# A nanobody against a winged helix-turn-helix regulator

Our target is a winged helix-turn-helix transcriptional regulator from Rhodobacterales: MEQSRVLKSLAAMAHDTRLEIVRLLVPRGDDGLCAGEIAQTLEVSASGLSFHLSQLEHAGLLTSRKESRHVIYAADRAALGGVISYLLNDCCAGAADVSGCIMPSAKTR

Our starting binder is this nanobody: QLQLVESGGGLVQAGGSMRLSCAASRNVDFNAMGWHRQAPGKQRELVAEIHDWGPNYADSVKGRFTISRDNTKNTVYLQMNSLKVEDTAVYYCAAVVAETVQTYWGQGTQVTVSS

Structure prediction before any mutation:
Amino acid sequence: MEQSRVLKSLAAMAHDTRLEIVRLLVPRGDDGLCAGEIAQTLEVSASGLSFHLSQLEHAGLLTSRKESRHVIYAADRAALGGVISYLLNDCCAGAADVSGCIMPSAKTR
Amino acid sequence: QLQLVESGGGLVQAGGSMRLSCAASRNVDFNAMGWHRQAPGKQRELVAEIHDWGPNYADSVKGRFTISRDNTKNTVYLQMNSLKVEDTAVYYCAAVVAETVQTYWGQGTQVTVSS
């Protein structure tokens, strides 16, 4: 993954609400949640949430699809894994103490 | 093309009441409609928002403000009672389109509460 894409993703996650969105959506896989469900669960305004969802989608961390009346958002777990892999392999350059503190993704094996 | 038109607002004494209304220029399916406010030098904050599952209020306005929608779901109202000087701000109508999850904003209306 190129550094410029990693920077965009990190910048997009550098916000309390956006980090909570990612944490909420990652475990749900491709099923995702609609914007209303996300707003209700995180107890944030629907109008404020629309901006945060747009920021995350533009950064490539979320995908969206239309189902009937609703837009469903899901985390792009491969994109997130790419960011983490870049940090471990390119920034830390195999530093054992840094890598030892972070569990590797099961998908890399 | 979609516009939100606010009305109401103006000058009111502390302890008084005021009603804001906001109408959408087209019939659109909105997930939510509501009001935000911005005082000078501060960030815009949620005041109240009404969804399919009911209203949501900022803690600072609970018990004093009431949000409602008309039968067509195209107009939202904010009844503001027991107004305080700290309620002074520009109040912006906001609506979230269901199909796109885009938020549209009104131009804002000034509410000034004098002591």
């Amino acid at each position: 993954m190129e550094q410029s894409r990693v920077l965009k993703s990190l910048a997009a996650m550098a916000h309390d609400t956006r980090l909570e969105i990612v944490r909420l959506l990652v475990p749900r896989g491709d099923d995702g949640l609609c914007a209303g469900e996300i707003a209700q669960t995180l107890e944030v305004s629907a109008s404020g949430l629309s901006f945060h969802l747009s920021q995350l989608e533009h950064a490539g961390l979320l995908t969206s699809r239309k189902e009937s009346r609703h837009v469903i958002y899901a985390a792009d777990r491969a994109a997130l894994g790419g960011v983490i892999s870049y940090l471990l392999n390119d920034c830390c350059a195999g530093a054992a103490d840094v890598s030892g503190c972070i569990m590797p993704s099961a998908k890399t094996r | 093309q979609l516009q939100l038109v606010e009305s109401g607002g103006g000058l009111v004494q502390a302890g008084g009441s005021m009603r804001l209304s906001c109408a959408a220029s087209r019939n659109v399916d909105f997930n939510a409609m509501g009001w935000h406010r911005q005082a000078p030098g501060k960030q815009r904050e949620l005041v109240a928002e009404i969804h399919d599952w009911g209203p949501n209020y900022a803690d600072s306005v609970k018990g004093r403000f009431t949000i409602s929608r008309d039968n067509t779901k195209n107009t939202v109202y904010l009844q503001m009672n027991s107004l305080k000087v700290e309620d002074t701000a520009v109040y912006y109508c906001a609506a979230v389109v269901a199909e796109t999850v885009q938020t549209y904003w009104g131009q804002g209306t000034q509410v000034t509460v004098s002591s």

The site includes helical target residues A35, G36, A39, Q40, A46, S47 and S50, loop residues L42 to S45 and R69, and strand residues K66, H70, V71 and Y73. Numbering runs sequentially along each chain, without an antibody scheme.

Every structure and every change in binding we discuss comes from a computer model, not from measurement. Each round is compared with the parent sequence, meaning the best design so far, and every swap is in the binder.

## The helix at S47 and the loop at R69

We begin with E49K, in CDR2. The glutamate rests against target S45 and A46, and hydrogen-bonds to the backbone of A46 and S47 and to the S47 side chain. Predicted binding is greatly reduced. The model cannot place the variant reliably, probably because lysine cannot accept the hydrogen bonds that glutamate does.

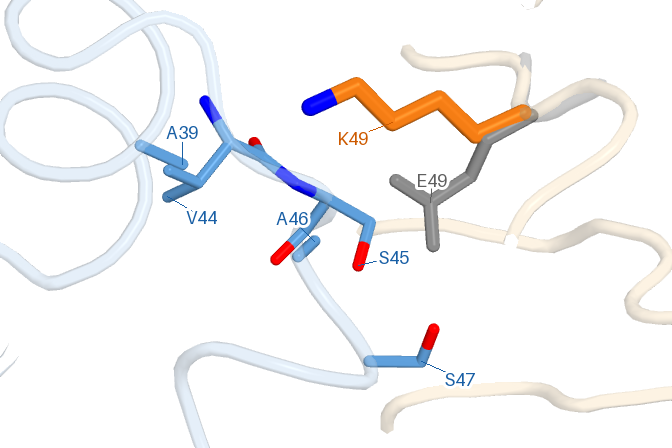
E49K overlaid on the parent pose, with the old side chain gray, the new one orange, and target residues including S45, A46 and S47 blue. Only one of the repeated predictions is pictured each time, with dashes for its possible hydrogen bonds; only those that persist from model to model count as bonds in the text.

Round two pairs D29Q with T103L. In CDR1, D29 forms a salt bridge with target R69; in CDR3, T103 hydrogen-bonds to target S50 and the S47 backbone. Predicted binding is essentially unchanged, so we keep the parent sequence. Glutamine finds no lasting partner, while leucine stays against S47. Those polar bonds seem dispensable, though the swaps could offset each other.

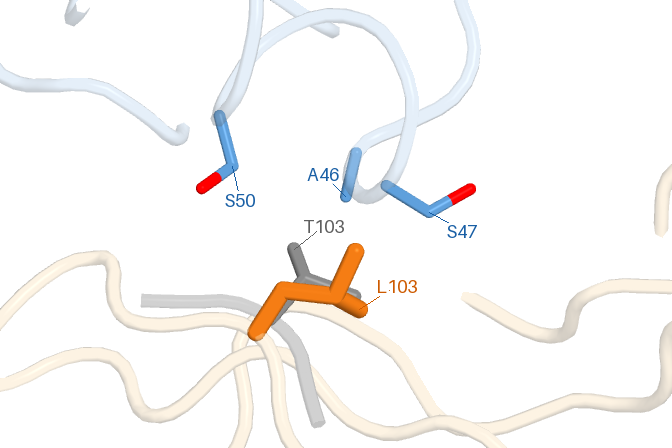
T103L beside target A46, S47 and S50.

Next come W53F and T103W. The CDR2 tryptophan lies on target G36 and Q40, and the threonine meets target S47 and S50. Computed binding goes down sharply, and no dependable complex emerges. Tryptophan may crowd position 103, but we cannot separate that from the smaller ring at 53.

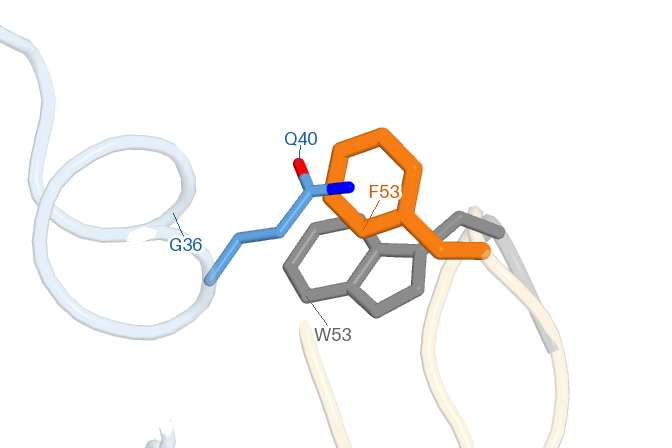
W53F overlaid on the parent pose, near target G36 and Q40.

Round four combines D29P with D52E, in CDR2. Both aspartates form salt bridges with target R69. Predicted binding is weaker, and the binder's placement is uncertain. Proline may restrict CDR1, or the longer glutamate may misplace its charge.

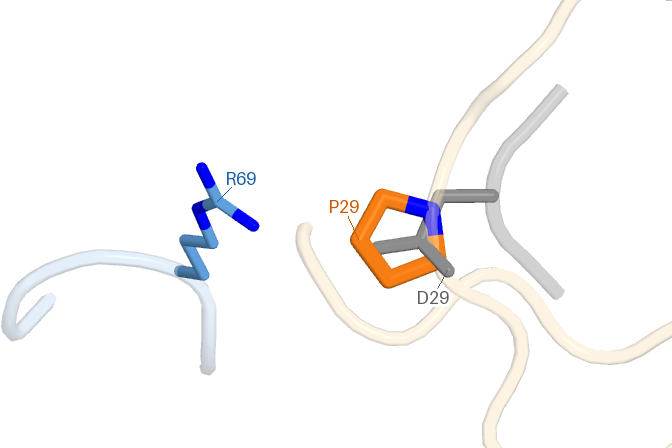
D29P beside target R69.

Now take D52I alone, which replaces the acid facing target R69 with a branched hydrocarbon. Predicted binding is much weaker. There is no trustworthy pose to inspect, but losing the charge or disturbing the CDR2 turn could be responsible.

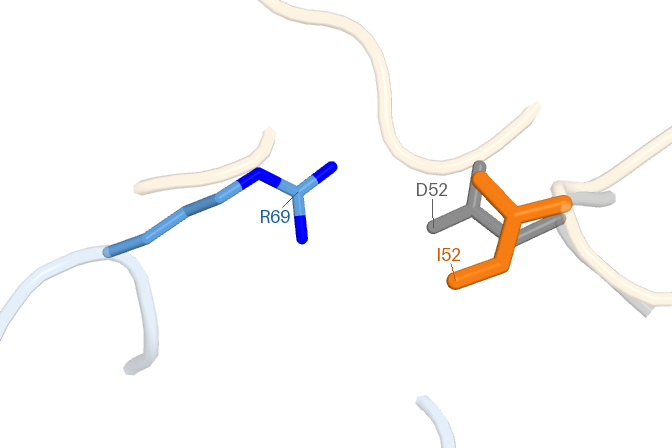
D52I overlaid on the parent pose, near target R69.

D29G removes the CDR1 side chain that pairs with the same arginine. Computed binding falls steeply, leaving no well-defined complex. Since the glutamine variant loses this salt bridge without a net penalty, extra loop flexibility from glycine is the likelier explanation.

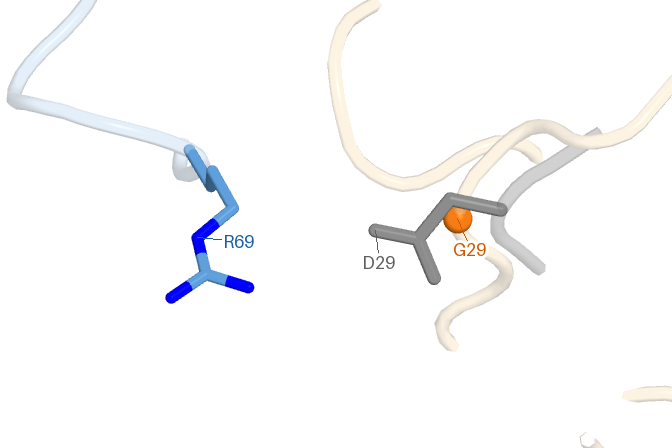
D29G beside target R69.

## The surface around A46 and S47

Round seven is V96Y, at a CDR3 valine that sits against target A46 and S47. We see a large reduction in predicted binding. The model settles on no clear arrangement, which suggests too little room for a ring so near the helix.

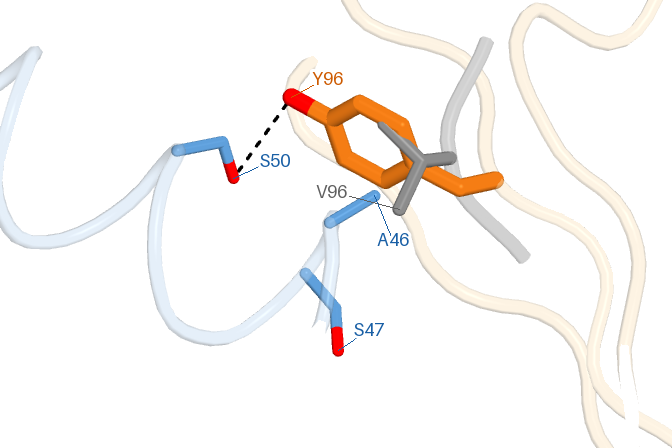
V96Y beside target A46, S47 and S50.

With T103Y, we return to the threonine bonded to target S47 and S50. Predicted binding is far weaker, with no reliable docking. Leucine appears tolerated here, whereas both variants carrying an aromatic residue fare badly, so size is a plausible limit.

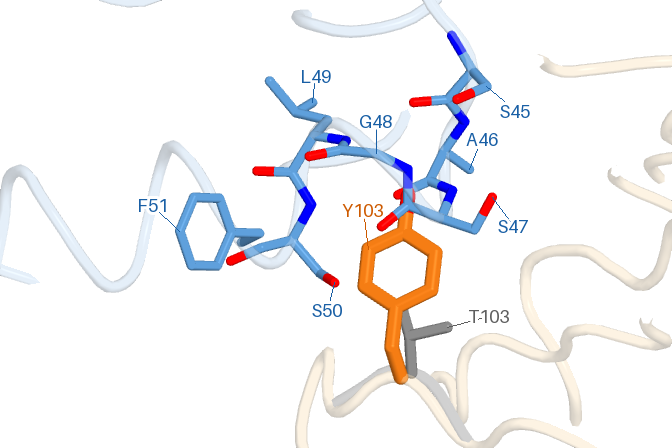
T103Y overlaid on the parent pose, along target S45 to F51.

Round nine joins E49D and V101T. The glutamate bonds to target A46 and S47, while the CDR3 valine touches target A35, S50 and V71. Computed binding drops a long way, and the new contacts cannot be assigned. Aspartate may fall short of the backbone, or threonine may bring a hydroxyl into a largely nonpolar patch.

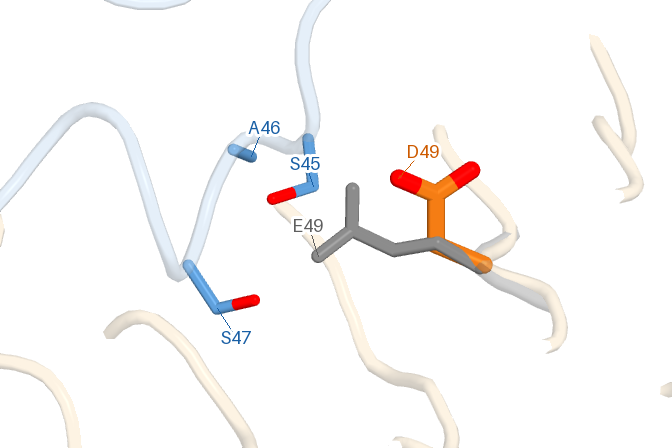
E49D overlaid on the parent pose, near target S45, A46 and S47.

What about E49W, which puts an indole where the acid meets target S45, A46 and S47? Predicted binding is severely reduced, without a convincing pose. Taken together, the variants at 49 suggest that this backbone needs both the reach and the accepting oxygens of glutamate.

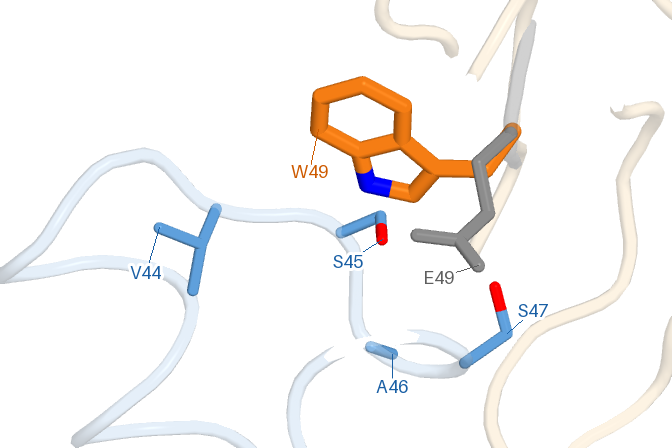
E49W overlaid on the parent pose, along target V44 to S47.

## The stretch from A35 to A46

Round eleven is N56R, at a CDR2 asparagine with no persistent target contact. Predicted binding is improved, and this becomes the parent sequence. Arginine lies along target E43 and V44 and hydrogen-bonds to the E43 backbone, while binder H51 comes against target A46. The longer side chain probably spans a gap that asparagine cannot.

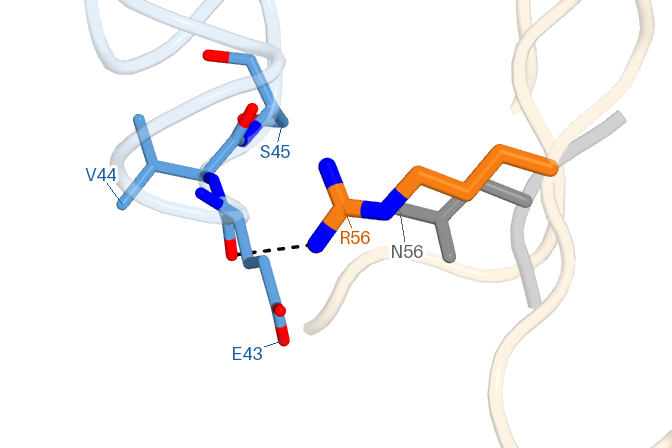
N56R beside target E43, V44 and S45.

Then comes W53Y, where the tryptophan now rests on target Q40. Computed binding stays about level, and we retain tryptophan. Tyrosine covers target G36 and Q40, so either ring seems able to supply a flat face for this helix.

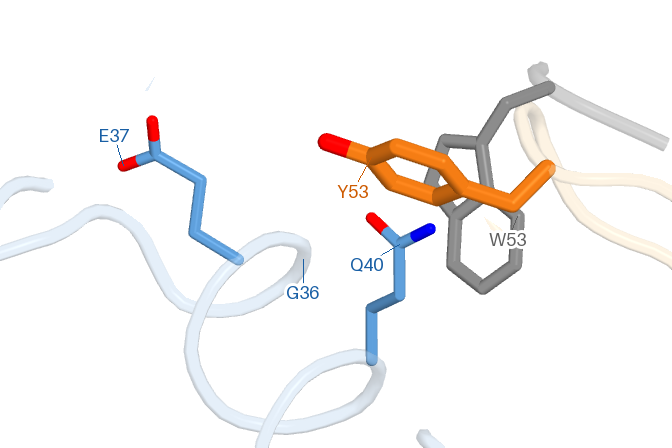
W53Y beside target G36, E37 and Q40.

Round thirteen brings N31L in CDR1 and A98K in CDR3. The asparagine only grazes target R69, and the alanine brushes target R69 and V71. Predicted binding is much stronger, and both swaps enter the parent sequence. Leucine settles against target A35, G36 and A46, while lysine merely skims target R69, H70 and V71; binder H51 loses its packing against A46. Covering small nonpolar residues with leucine is an appealing explanation, but neither swap is tested alone.

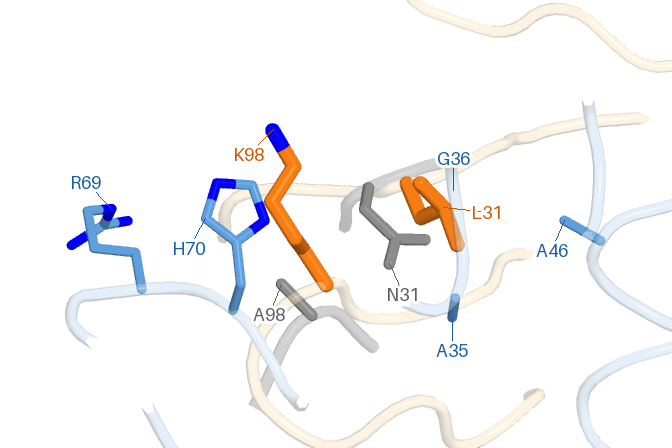
N31L and A98K with target A35, G36, A46, R69 and H70.

Next is H51F, at a CDR2 histidine in only faint contact with target A46. Computed binding goes up, and we carry the swap forward. Phenylalanine presses on target A39 and A46, whose methyl groups plausibly suit a nonpolar ring.

The neighbors adjust too. Binder R56 gains a hydrogen bond to the target A39 backbone, binder K98 meets target H70, and framework W105 meets target S47. Meanwhile, binder L31 draws away from target G36 and A46, and binder E49 stops packing against A46.

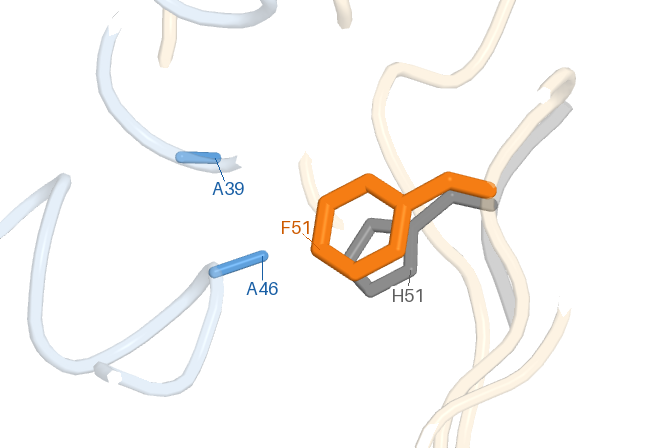
H51F beside target A39 and A46.

F51Y adds a hydroxyl to that ring on target A39 and A46. Predicted binding is reduced. Tyrosine only brushes target V44, S45 and A46, and although binder L31 and E49 recover their earlier packing, the new contacts of R56 and W105 disappear. The hydroxyl may be hard to accommodate against the alanines.

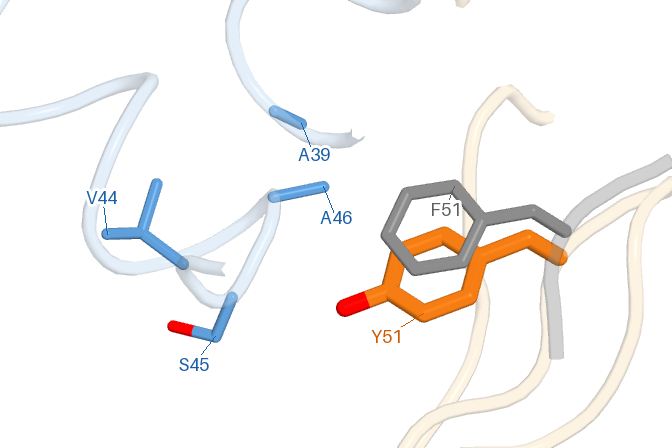
F51Y beside target A39, V44, S45 and A46.

## The helices and the neighboring strands

Round sixteen, V96Q, replaces the valine on target A46 and S47 with a longer, polar side chain. Computed binding goes down heavily, and the pose is unresolved. Together with the tyrosine result, this points to a snug space that favors a compact nonpolar residue.

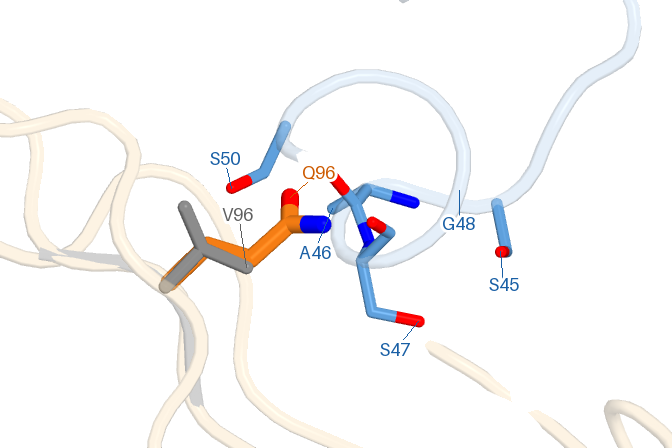
V96Q overlaid on the parent pose, near target A46, S47 and S50.

K98H changes the lysine lying against target H70. The variant has far weaker predicted binding. Histidine makes only glancing contact with target S50, V71 and Y73. Lysine's reach or charge may matter, although the lost contact hardly explains so large a drop.

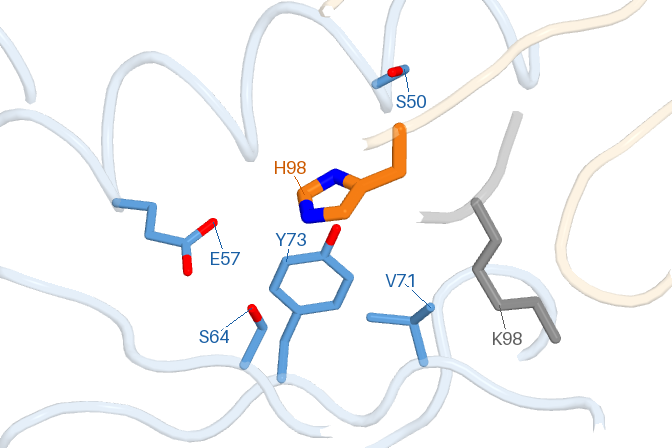
K98H with the parent binder overlaid on the new pose, near target S50, V71 and Y73.

F51M trades the ring on target A39 and A46 for a flexible chain. Predicted binding is weaker. Methionine just grazes target V44 and A46. Binder L31 and E49 regain packing, but R56 loses its bond to target A39, and K98 and T103 lose their packing on target H70 and S47, respectively. Nonpolar character alone seems insufficient without the ring's shape.

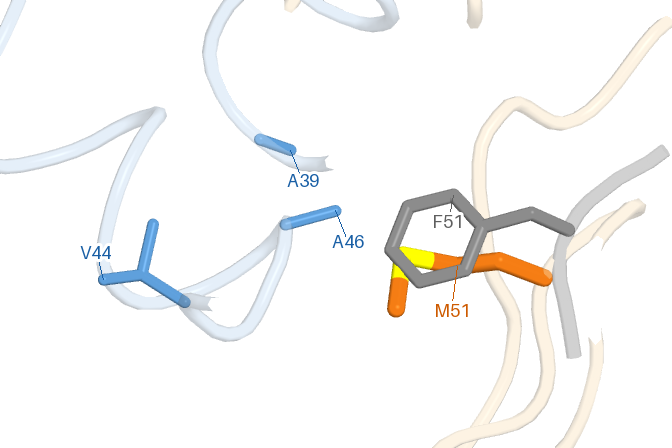
F51M beside target A39, V44 and A46.

## The whole interface

The best design carries N31L, H51F, N56R and A98K, and its predicted binding is much stronger than that of the start: QLQLVESGGGLVQAGGSMRLSCAASRNVDFLAMGWHRQAPGKQRELVAEIFDWGPRYADSVKGRFTISRDNTKNTVYLQMNSLKVEDTAVYYCAAVVKETVQTYWGQGTQVTVSS

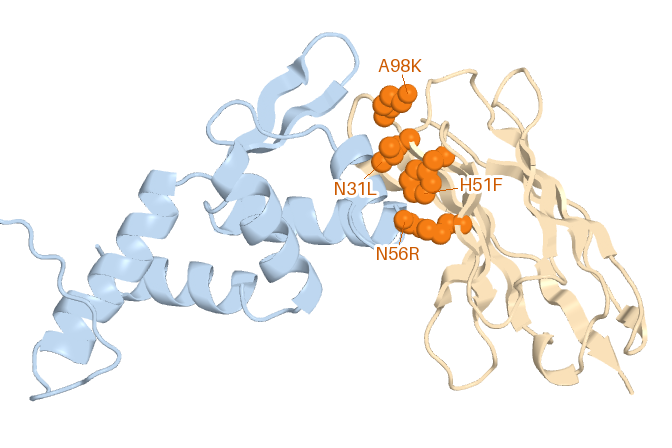
The final complex, with the target pale blue, the binder pale orange, and the side chains changed by N31L, H51F, N56R and A98K as orange spheres.

So what does this target want? Around target S45 to S50, the predictions favor a close fit: glutamate at binder position 49 to bond with the backbone, compact valine at 96, and a modest side chain such as threonine at 103. Framework H36, L46 and W105 complete this patch. Toward the strands, binder V101 covers target V71 and Y73, and binder E99 pairs with target K66, though neither is tested alone.

Around that center, they favor phenylalanine at binder position 51 against the target's alanines, tryptophan or tyrosine at 53, arginine at 56 to reach the target backbone, and leucine at 31 together with lysine at 98.

They disfavor replacing binder E49, putting rings at 96 or 103, glutamine at 96, histidine at 98, and tyrosine or methionine at 51. They also argue against glycine at 29 and isoleucine at 52, even though the starting salt bridges to target R69 are absent from the final model.